Interviewer: The target is a Peptidase M48 domain-containing protein from Hoeflea sp. EC-HK425, possibly just one domain of it: MLFDACDAWGLSVDQGCDIFPMMGDINENALATICDSNKVIVYDRQLSSKLGYEGAQAVMSHELGHLLCNHLATTTETTAESHNEEFEADRFAGATMRLMGFTREATLSYLPLLTEQPSLSHPGSDERAAELLEGWDVPGSGLRCLIR
The starting binder is a 93-residue minibinder: KLSFEELKEEFLEEFFEKGFEFIEKWEKKGKITKKDTRKLKRILIAAIIGVDNDNFNPANVKKRSKKLSKNAQKLLLEFIDILLEIIEELKKQ

Structure prediction before any mutation:
């Protein structure tokens, strides 16, 4: 999942994908983080059984987006800044899914399975769906994470 | 008024979008294979990242093309020429 997403962008462990996937108890979810200066994506063992293969791939691609867009380098100060980071990661995930050959429908399949409400750090499912589709429909909108 | 970096990003994103569409069009017409399509996209992305980092080397990109079909190599050479034009235009800024 993670390395297949990196490969779709032409990235490798030696060139832009020095990222460690780690299994952990994270409430059927995944999370990008920095641990001892290492880029890590923690994922729950139940992720694929909850979301299916295609949904798990979309979530992993979203977390990869956070790392490649450098969202973990600084802390956001406003709700709008936090939502913009999520939108960048959603566009990256959509573009990644398009490059990997997933359908538009498969790319969206996981959002109804999340019980997510708008918050200070996260936008609602409708806004996320729009950005995910922007990335899928226009993969250049996801490329910006790699050329900033 | 766009900054130099913002203008560079706009040129590179537009180039990618047009190149991506053209690659997919050729695949749908059967001019290149699905395998060539994946390789072209990866090479295109790597070249764009190279231009963004002031590390674009056309010789390295041409070297990677040697395993592509003849049609895919032709398309890659056109992409290289366009990227060199973008670099030249950015120097005028």
């Amino acid at each position: 999942m993670l390395f297949d997403a990196c490969d779709a962008w032409g990235l490798s462990v030696d060139q832009g994908c020095d990222i460690f996937p780690m299994m952990g108890d994270i409430n059927e979810n995944a999370l990008a983080t920095i641990c001892d200066s290492n880029k890590v994506i923690v994922y729950d063992r139940q992720l694929s059984s909850k979301l299916g293969y295609e949904g798990a791939q979309a979530v992993m691609s979203h977390e990869l987006g956070h790392l490649l867009c450098n969202h973990l380098a600084t802390t956001t100060e406003t709700t709008a800044e936090s939502h913009n980071e999520e939108f960048e990661a959603d566009r990256f995930a959509g573009a990644t899914m398009r490059l990997m050959g997933f359908t538009r429908e498969a790319t969206l399949s996981y959002l109804p399975l999340l019980t997510e409400q708008p918050s200070l750090s996260h936008p609602g499912s409708d806004e996320r769906a729009a950005e995910l589709l922007e990335g899928w429909d226009v993969p250049g909108s996801g490329l910006r994470c790699l050329i900033r | 008024k766009l900054s130099f970096e913002e203008l560079k990003e706009e040129f590179l994103e537009e180039f990618f979008e047009k190149g991506f569409e053209f690659i997919e069009k050729w695949e749908k017409k059967g001019k290149i294979t699905k395998k060539d399509t994946r390789k072209l996209k990866r090479i295109l992305i790597a070249a764009i990242i190279g231009v963004d980092n002031d590390n674009f080397n056309p010789a390295n990109v041409k070297k990677r093309s040697k395993k592509l079909s003849k049609n895919a190599q032709k398309l890659l050479l056109e992409f290289i020429d366009i990227l060199l034009e973008i670099i030249e235009e950015l120097k005028k800024q």
Where do they meet?

Designer: On the target, the site combines helix residues D7, A8, W9, R98, L99, M100, D137, P139, G140, L143 and R144 with loop residues G10, V138 and I147. So it is a greasy surface with two arginines, R98 and R144, and an acidic spot at D7. The binder covers it with helices 1 and 2. On helix 1, E9, E10 and E13 pair with R144, E24 pairs with R98, and F16 and F20 fill the greasy middle. On helix 2, R42 meets D7 and I45 meets W9.

Interviewer: How far can we trust what follows?

Designer: Every structure, and every effect on binding we discuss, comes from a prediction model and not from a laboratory test.

Interviewer: Start with E9V/E17T, both on helix 1.

Designer: This mutant is predicted to bind better, and it becomes the current lead. E9 had a salt bridge with target R144 and touched I147; V9 keeps only a packing contact with R144. E17 lay against V138 and G140, while T17 still meets V138 and adds a side-chain hydrogen bond to the backbone of G140. A small polar side chain probably suits that spot better than a charged one, but the two mutations came together, so neither gets sole credit.

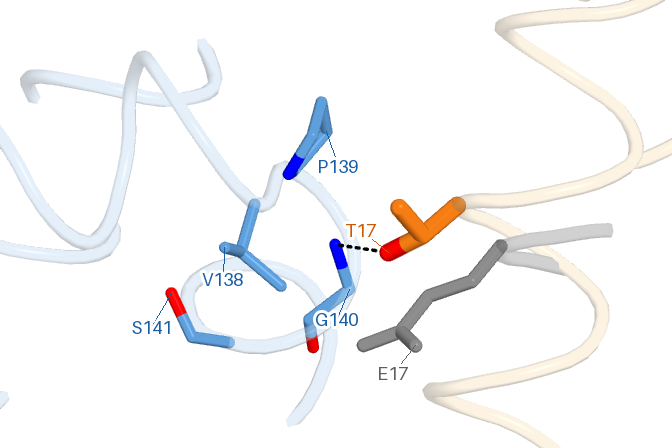
E17T beside target residues V138, P139, G140 and S141 (blue), with the old side chain in gray and the new one in orange. Only one of the repeated predictions is pictured each time, with dashes for its possible hydrogen bonds; only those that persist from model to model count as bonds in the text.

Interviewer: Next, L12I/E24R, also on helix 1.

Designer: Predicted affinity is far lower, so the current lead stays. L12 packed on I147 of the target, whereas I12 only grazes L143. E24 had a salt bridge with R98, and R24 puts a second positive charge near it. Repulsion there is a likely contributor, though the pair can't be separated.

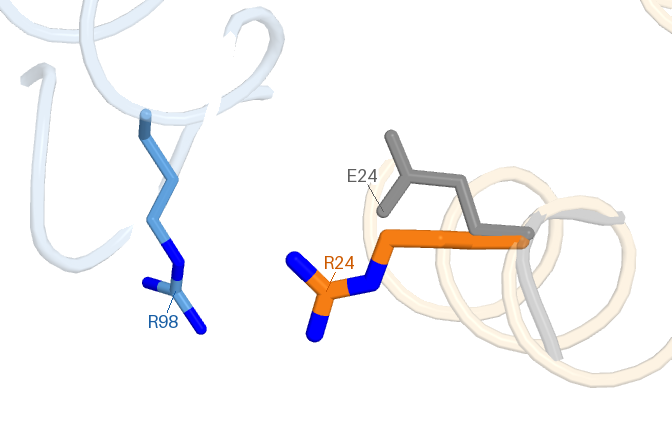
E24R near target residue R98, with the old binder laid onto the new pose.

Interviewer: What about F20R/N53E, one on each main helix?

Designer: It is far inferior by the score and is dropped. In the current lead, F20 packs on R98, L99 and P139, while N53 has no steady target contact. The model gives no trustworthy pose for this mutant, so its new contacts can't be read. A plausible reason is that R20 brings positive charge to a spot beside R98.

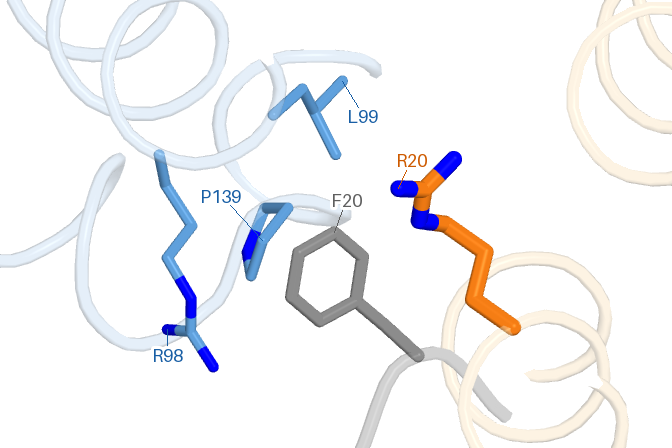
F20R at target residues R98, L99 and P139.

Interviewer: Then E5I/E24A, near the two ends of helix 1.

Designer: This one underperforms in silico, plainly though not drastically, and the current lead holds. Residue 5 hardly reaches R148 of the target either way. At position 24 the salt bridge with R98 disappears, because alanine has no charge to offer. That loss probably matters, but E5I isn't ruled out as a contributor.

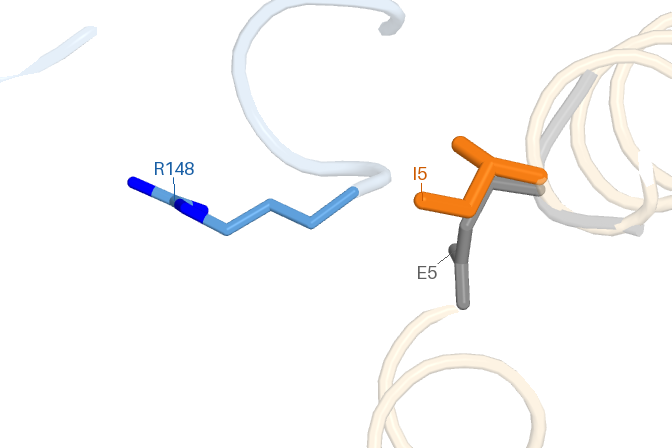
E5I near target residue R148, with the old binder laid onto the new pose.

Interviewer: Now a single mutation, L12E.

Designer: It is predicted to impair binding severely, so L12 stays. E12 still rests on I147, just as L12 did, so the contact alone doesn't explain the drop. The likely problem is a charged side chain against a greasy neighbor.

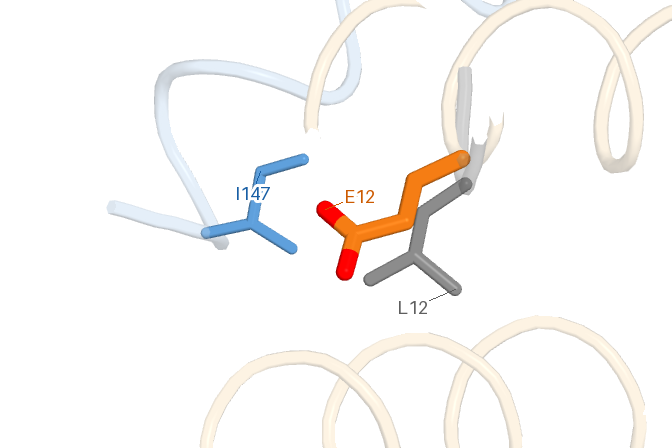
L12E against target residue I147.

Interviewer: And E13L, one position along?

Designer: That mutant outperforms the current lead in silico and replaces it. E13 packed on G140 and R144 and had a salt bridge with R144. L13 gives up the charge pairing but packs on G140, L143, R144 and I147, and E10 now pairs with R144 instead. T17 loses its listed contacts, yet the prediction still improves. Since this mutation was made alone, the gain belongs to it, probably through added greasy contact.

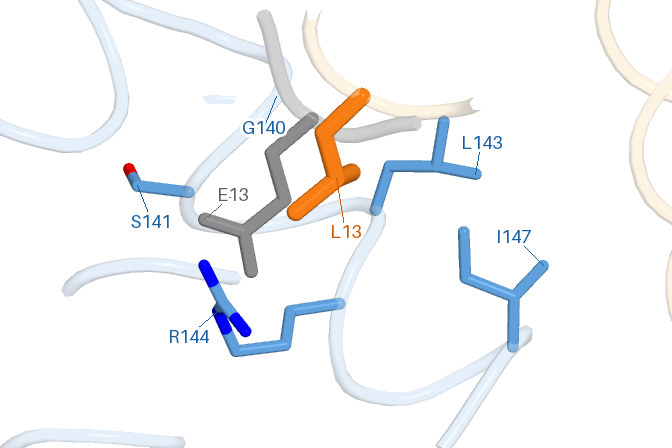
E13L among target residues G140, S141, L143, R144 and I147.

Interviewer: Over to helix 2, with D52H.

Designer: It is predicted to bind worse, so D52 is kept. D52 only packs on I147. H52 does more locally, touching I147 and R148 and hydrogen-bonding through its side chain to the backbone of both. Meanwhile F20 loses R98 and P139, and E24 loses its salt bridge with R98. The local gains may not repay those losses, though why they occur isn't clear from the contacts.

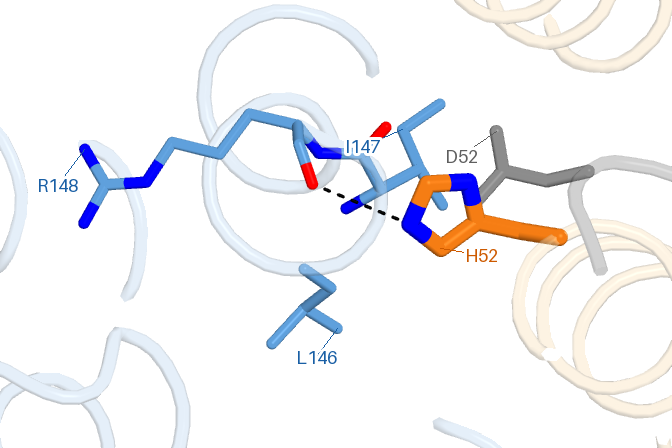
D52H near target residues L146, I147 and R148.

Interviewer: F16L/R42K touches both helices. How does it do?

Designer: Predicted affinity falls a long way, and the current lead stands. F16 packed on P139, G140 and L143; L16 keeps only L143. K42 still packs on D7 and G10 and forms a salt bridge with D7, but the side-chain hydrogen bond to the backbone of D7 is gone. Leucine's smaller, non-aromatic side chain may fill the middle less well, but the mutations aren't separated.

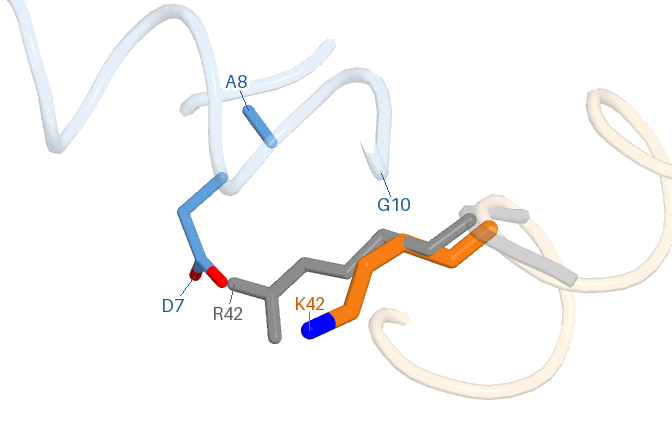
R42K beside target residues D7, A8 and G10.

Interviewer: E10F/E24R takes two acids off helix 1.

Designer: By the score it is far inferior, and it isn't carried forward. In the current lead, E10 pairs with R144 and E24 with R98. The mutant has no reliable pose, so there are no new contacts to interpret. Losing two negative charges that face arginines is a reasonable explanation.

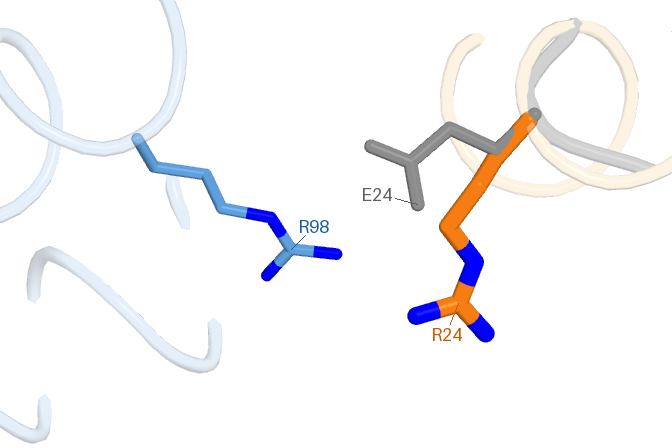
E24R near target residue R98, with the mutant laid onto the earlier design's pose.

Interviewer: Back to position 12, with L12T alone.

Designer: It is predicted to bind far worse, and leucine stays. T12 scarcely reaches I147, where L12 packed firmly, and I49 on helix 2 loses its contact with L146. Threonine is smaller and more polar, which probably suits this greasy spot poorly.

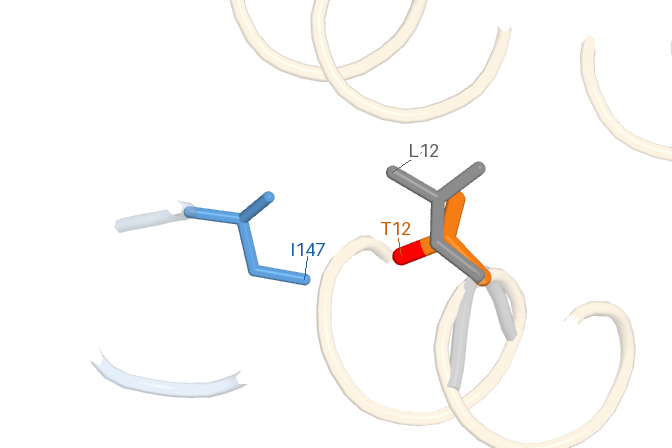
L12T near target residue I147.

Interviewer: What does F20L/D52L do?

Designer: Almost nothing: predicted affinity is about level with the current lead, which is therefore kept. L20 holds L99 and P139 but loses R98, and L52 rests on I147 as D52 did. F16 gains W9 and L99 while losing G140, and L12 loses I147. Gains and losses seem to cancel, which suggests position 20 can do without an aromatic ring.

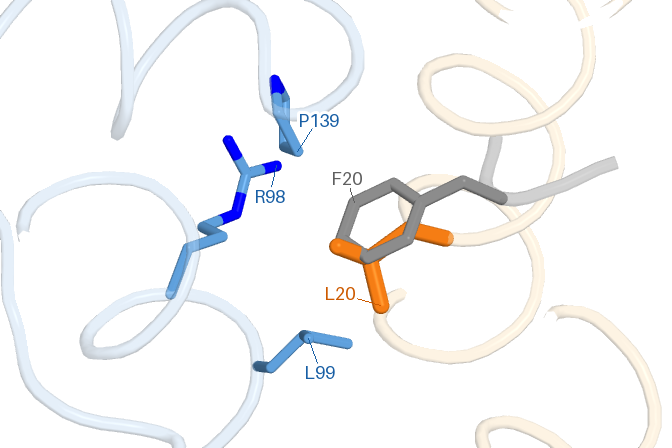
F20L at target residues R98, L99 and P139.

Interviewer: V9Y/E24Q, again on helix 1?

Designer: This mutant underperforms by a wide margin in silico and is set aside. V9 packed on I147 and R148; Y9 packs on R144 and I147. Around it, E10 loses its salt bridge with R144, and L13 loses L143 and R144. Q24 has no charge to pair with R98 and makes no steady contact. Either mutation could be to blame.

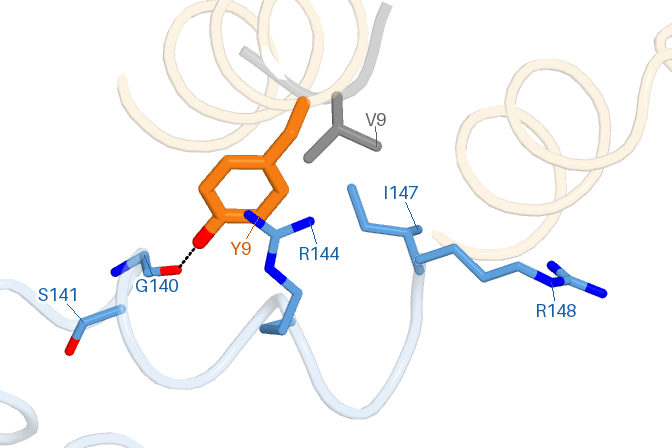
V9Y among target residues G140, S141, R144, I147 and R148.

Interviewer: And L12K/D52I, both next to I147?

Designer: Binding is predicted to be much weaker, so both original residues stay. L12 and D52 each pack on I147 in the current lead, but the mutant's pose is too uncertain to read. A charged lysine in a greasy contact is a likely cause, though D52I can't be cleared.

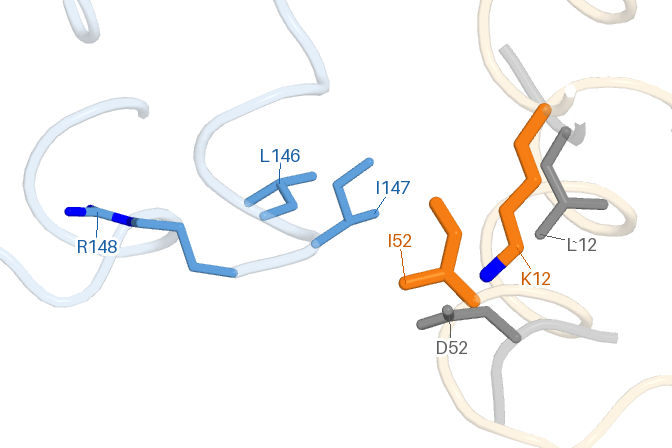
L12K and D52I near target residues L146, I147 and R148.

Interviewer: F20V/P58Y pairs helix 1 with helix 3.

Designer: It is superior by the score and becomes the current lead. V20 keeps R98 and P139 but gives up L99, while F16 picks up both W9 and L99 and T17 regains V138. The smaller valine may leave F16 more room. Residue 58 has no steady target contact before or after, so any contribution from P58Y isn't explained by the interface, and can't be excluded.

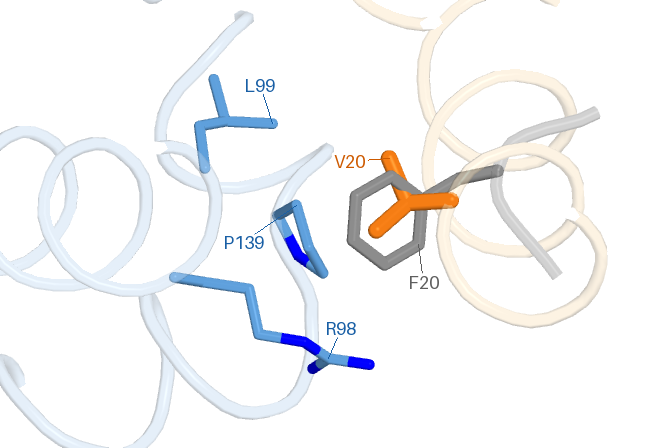
F20V at target residues R98, L99 and P139.

Interviewer: Now F16Y, on its own.

Designer: Predicted affinity is far lower, so F16 remains. Y16 keeps L99, P139 and L143 but loses W9, and both V20 and E24 stop packing on R98. Tyrosine is nearly the same size but carries a polar hydroxyl, which probably fits poorly in such greasy surroundings.

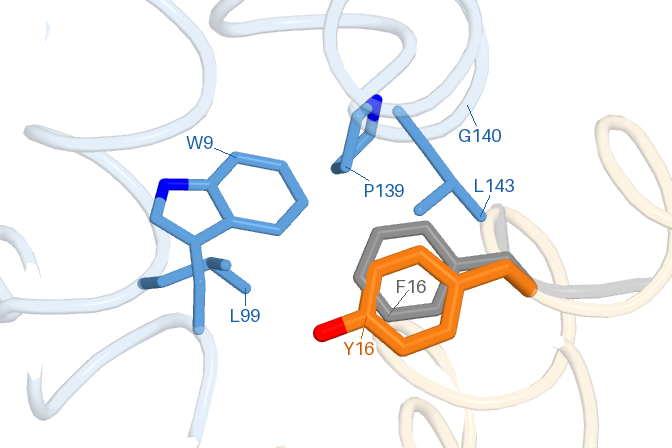
F16Y among target residues W9, L99, P139, G140 and L143.

Interviewer: V20E would put an acid beside R98. Does that help?

Designer: No, it is predicted to impair binding badly, and V20 stays. E20 does form a salt bridge with R98 and packs on R98 and L99. But P139 is lost, K41 lets go of L99 and R42 no longer packs on D7. One new charge pair apparently doesn't pay for putting a charged group in a largely greasy position.

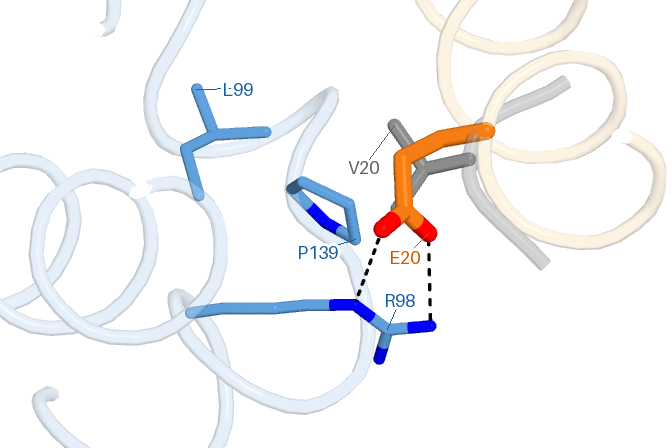
V20E at target residues R98, L99 and P139.

Interviewer: L13Y/T17V?

Designer: Far inferior by the score, so the current lead is unchanged. L13 touched G140, L143, R144 and I147; Y13 keeps only G140 and R144. T17 packed on V138 and P139 and hydrogen-bonded through its side chain to the backbone of G140, while V17 just brushes G140. Valine can't make that side-chain hydrogen bond, but the two mutations share the blame.

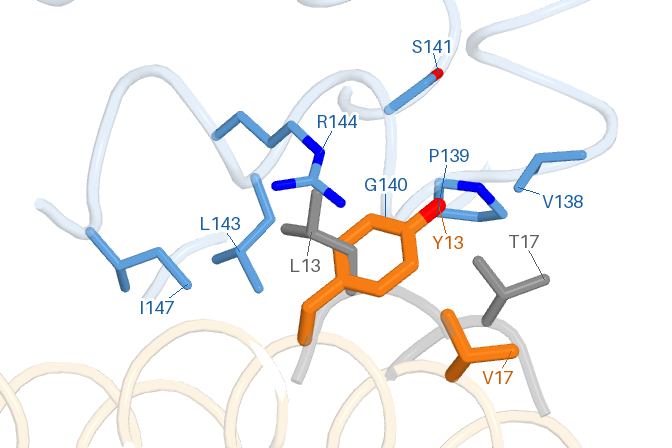
L13Y and T17V among target residues V138, P139, G140, S141, L143, R144 and I147.

Interviewer: And F16I/V20Y?

Designer: It is predicted to bind far worse and is dropped. F16 packs on W9, L99, P139 and L143, and V20 on R98 and P139, but this mutant's pose can't be trusted. One possible reason is size: the middle loses its large aromatic while a bulky one arrives next door.

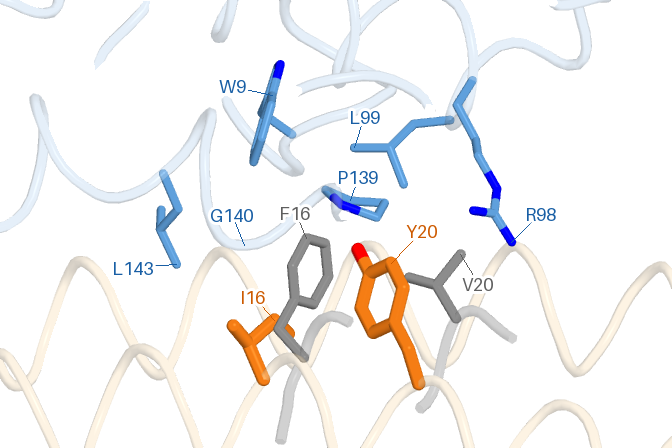
F16I and V20Y among target residues W9, R98, L99, P139, G140 and L143.

Interviewer: So which design comes out on top?

Designer: The F20V/P58Y mutant, which also carries E9V, E17T and E13L. It is predicted to bind far better than the starting binder, with a confident modelled interface.
Its sequence: KLSFEELKVEFLLEFFTKGVEFIEKWEKKGKITKKDTRKLKRILIAAIIGVDNDNFNYANVKKRSKKLSKNAQKLLLEFIDILLEIIEELKKQ

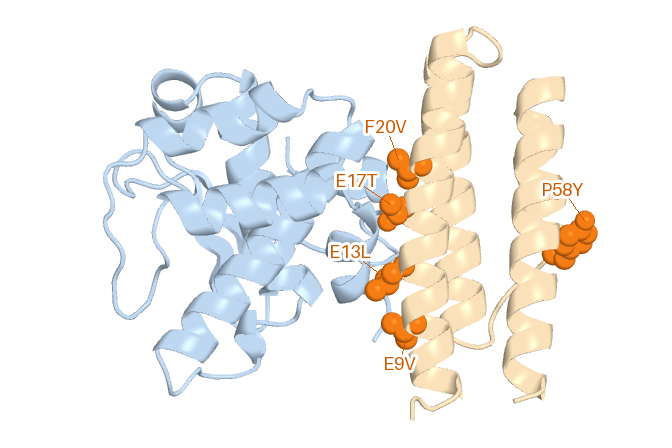
The whole final complex, with the target in pale blue, the binder in pale orange and the side chains that differ from the start as orange spheres.

Interviewer: What does this target want from a binder?

Designer: The predictions favor a greasy stripe along helix 1, with charges at its edges. Position 12 wants leucine: glutamate and threonine each fail alone. Position 13 favors leucine over glutamate, and tyrosine did poorly alongside T17V. Position 16 wants phenylalanine, since even tyrosine alone is costly; leucine and isoleucine failed only in company.

Position 20 seems to prefer a modest greasy side chain. Valine came with a gain and leucine with no change, though each had a partner, while glutamate fails alone. Threonine at 17 looks useful for reaching the G140 backbone, but it was never tested by itself.

Around that stripe, the predictions favor acids facing the arginines: E10 toward R144 and E24 toward R98. Every mutant that replaced E24 scored worse, always with a second mutation present. On helix 2, R42 suits acidic D7 and I45 covers W9. D52 is best left alone for now, as histidine scored worse and no replacement brought a gain.

Above all, avoid charge in the greasy middle, positive charge beside R98, and judging a mutation by its own new contacts: D52H and V20E both gained some and still lost ground.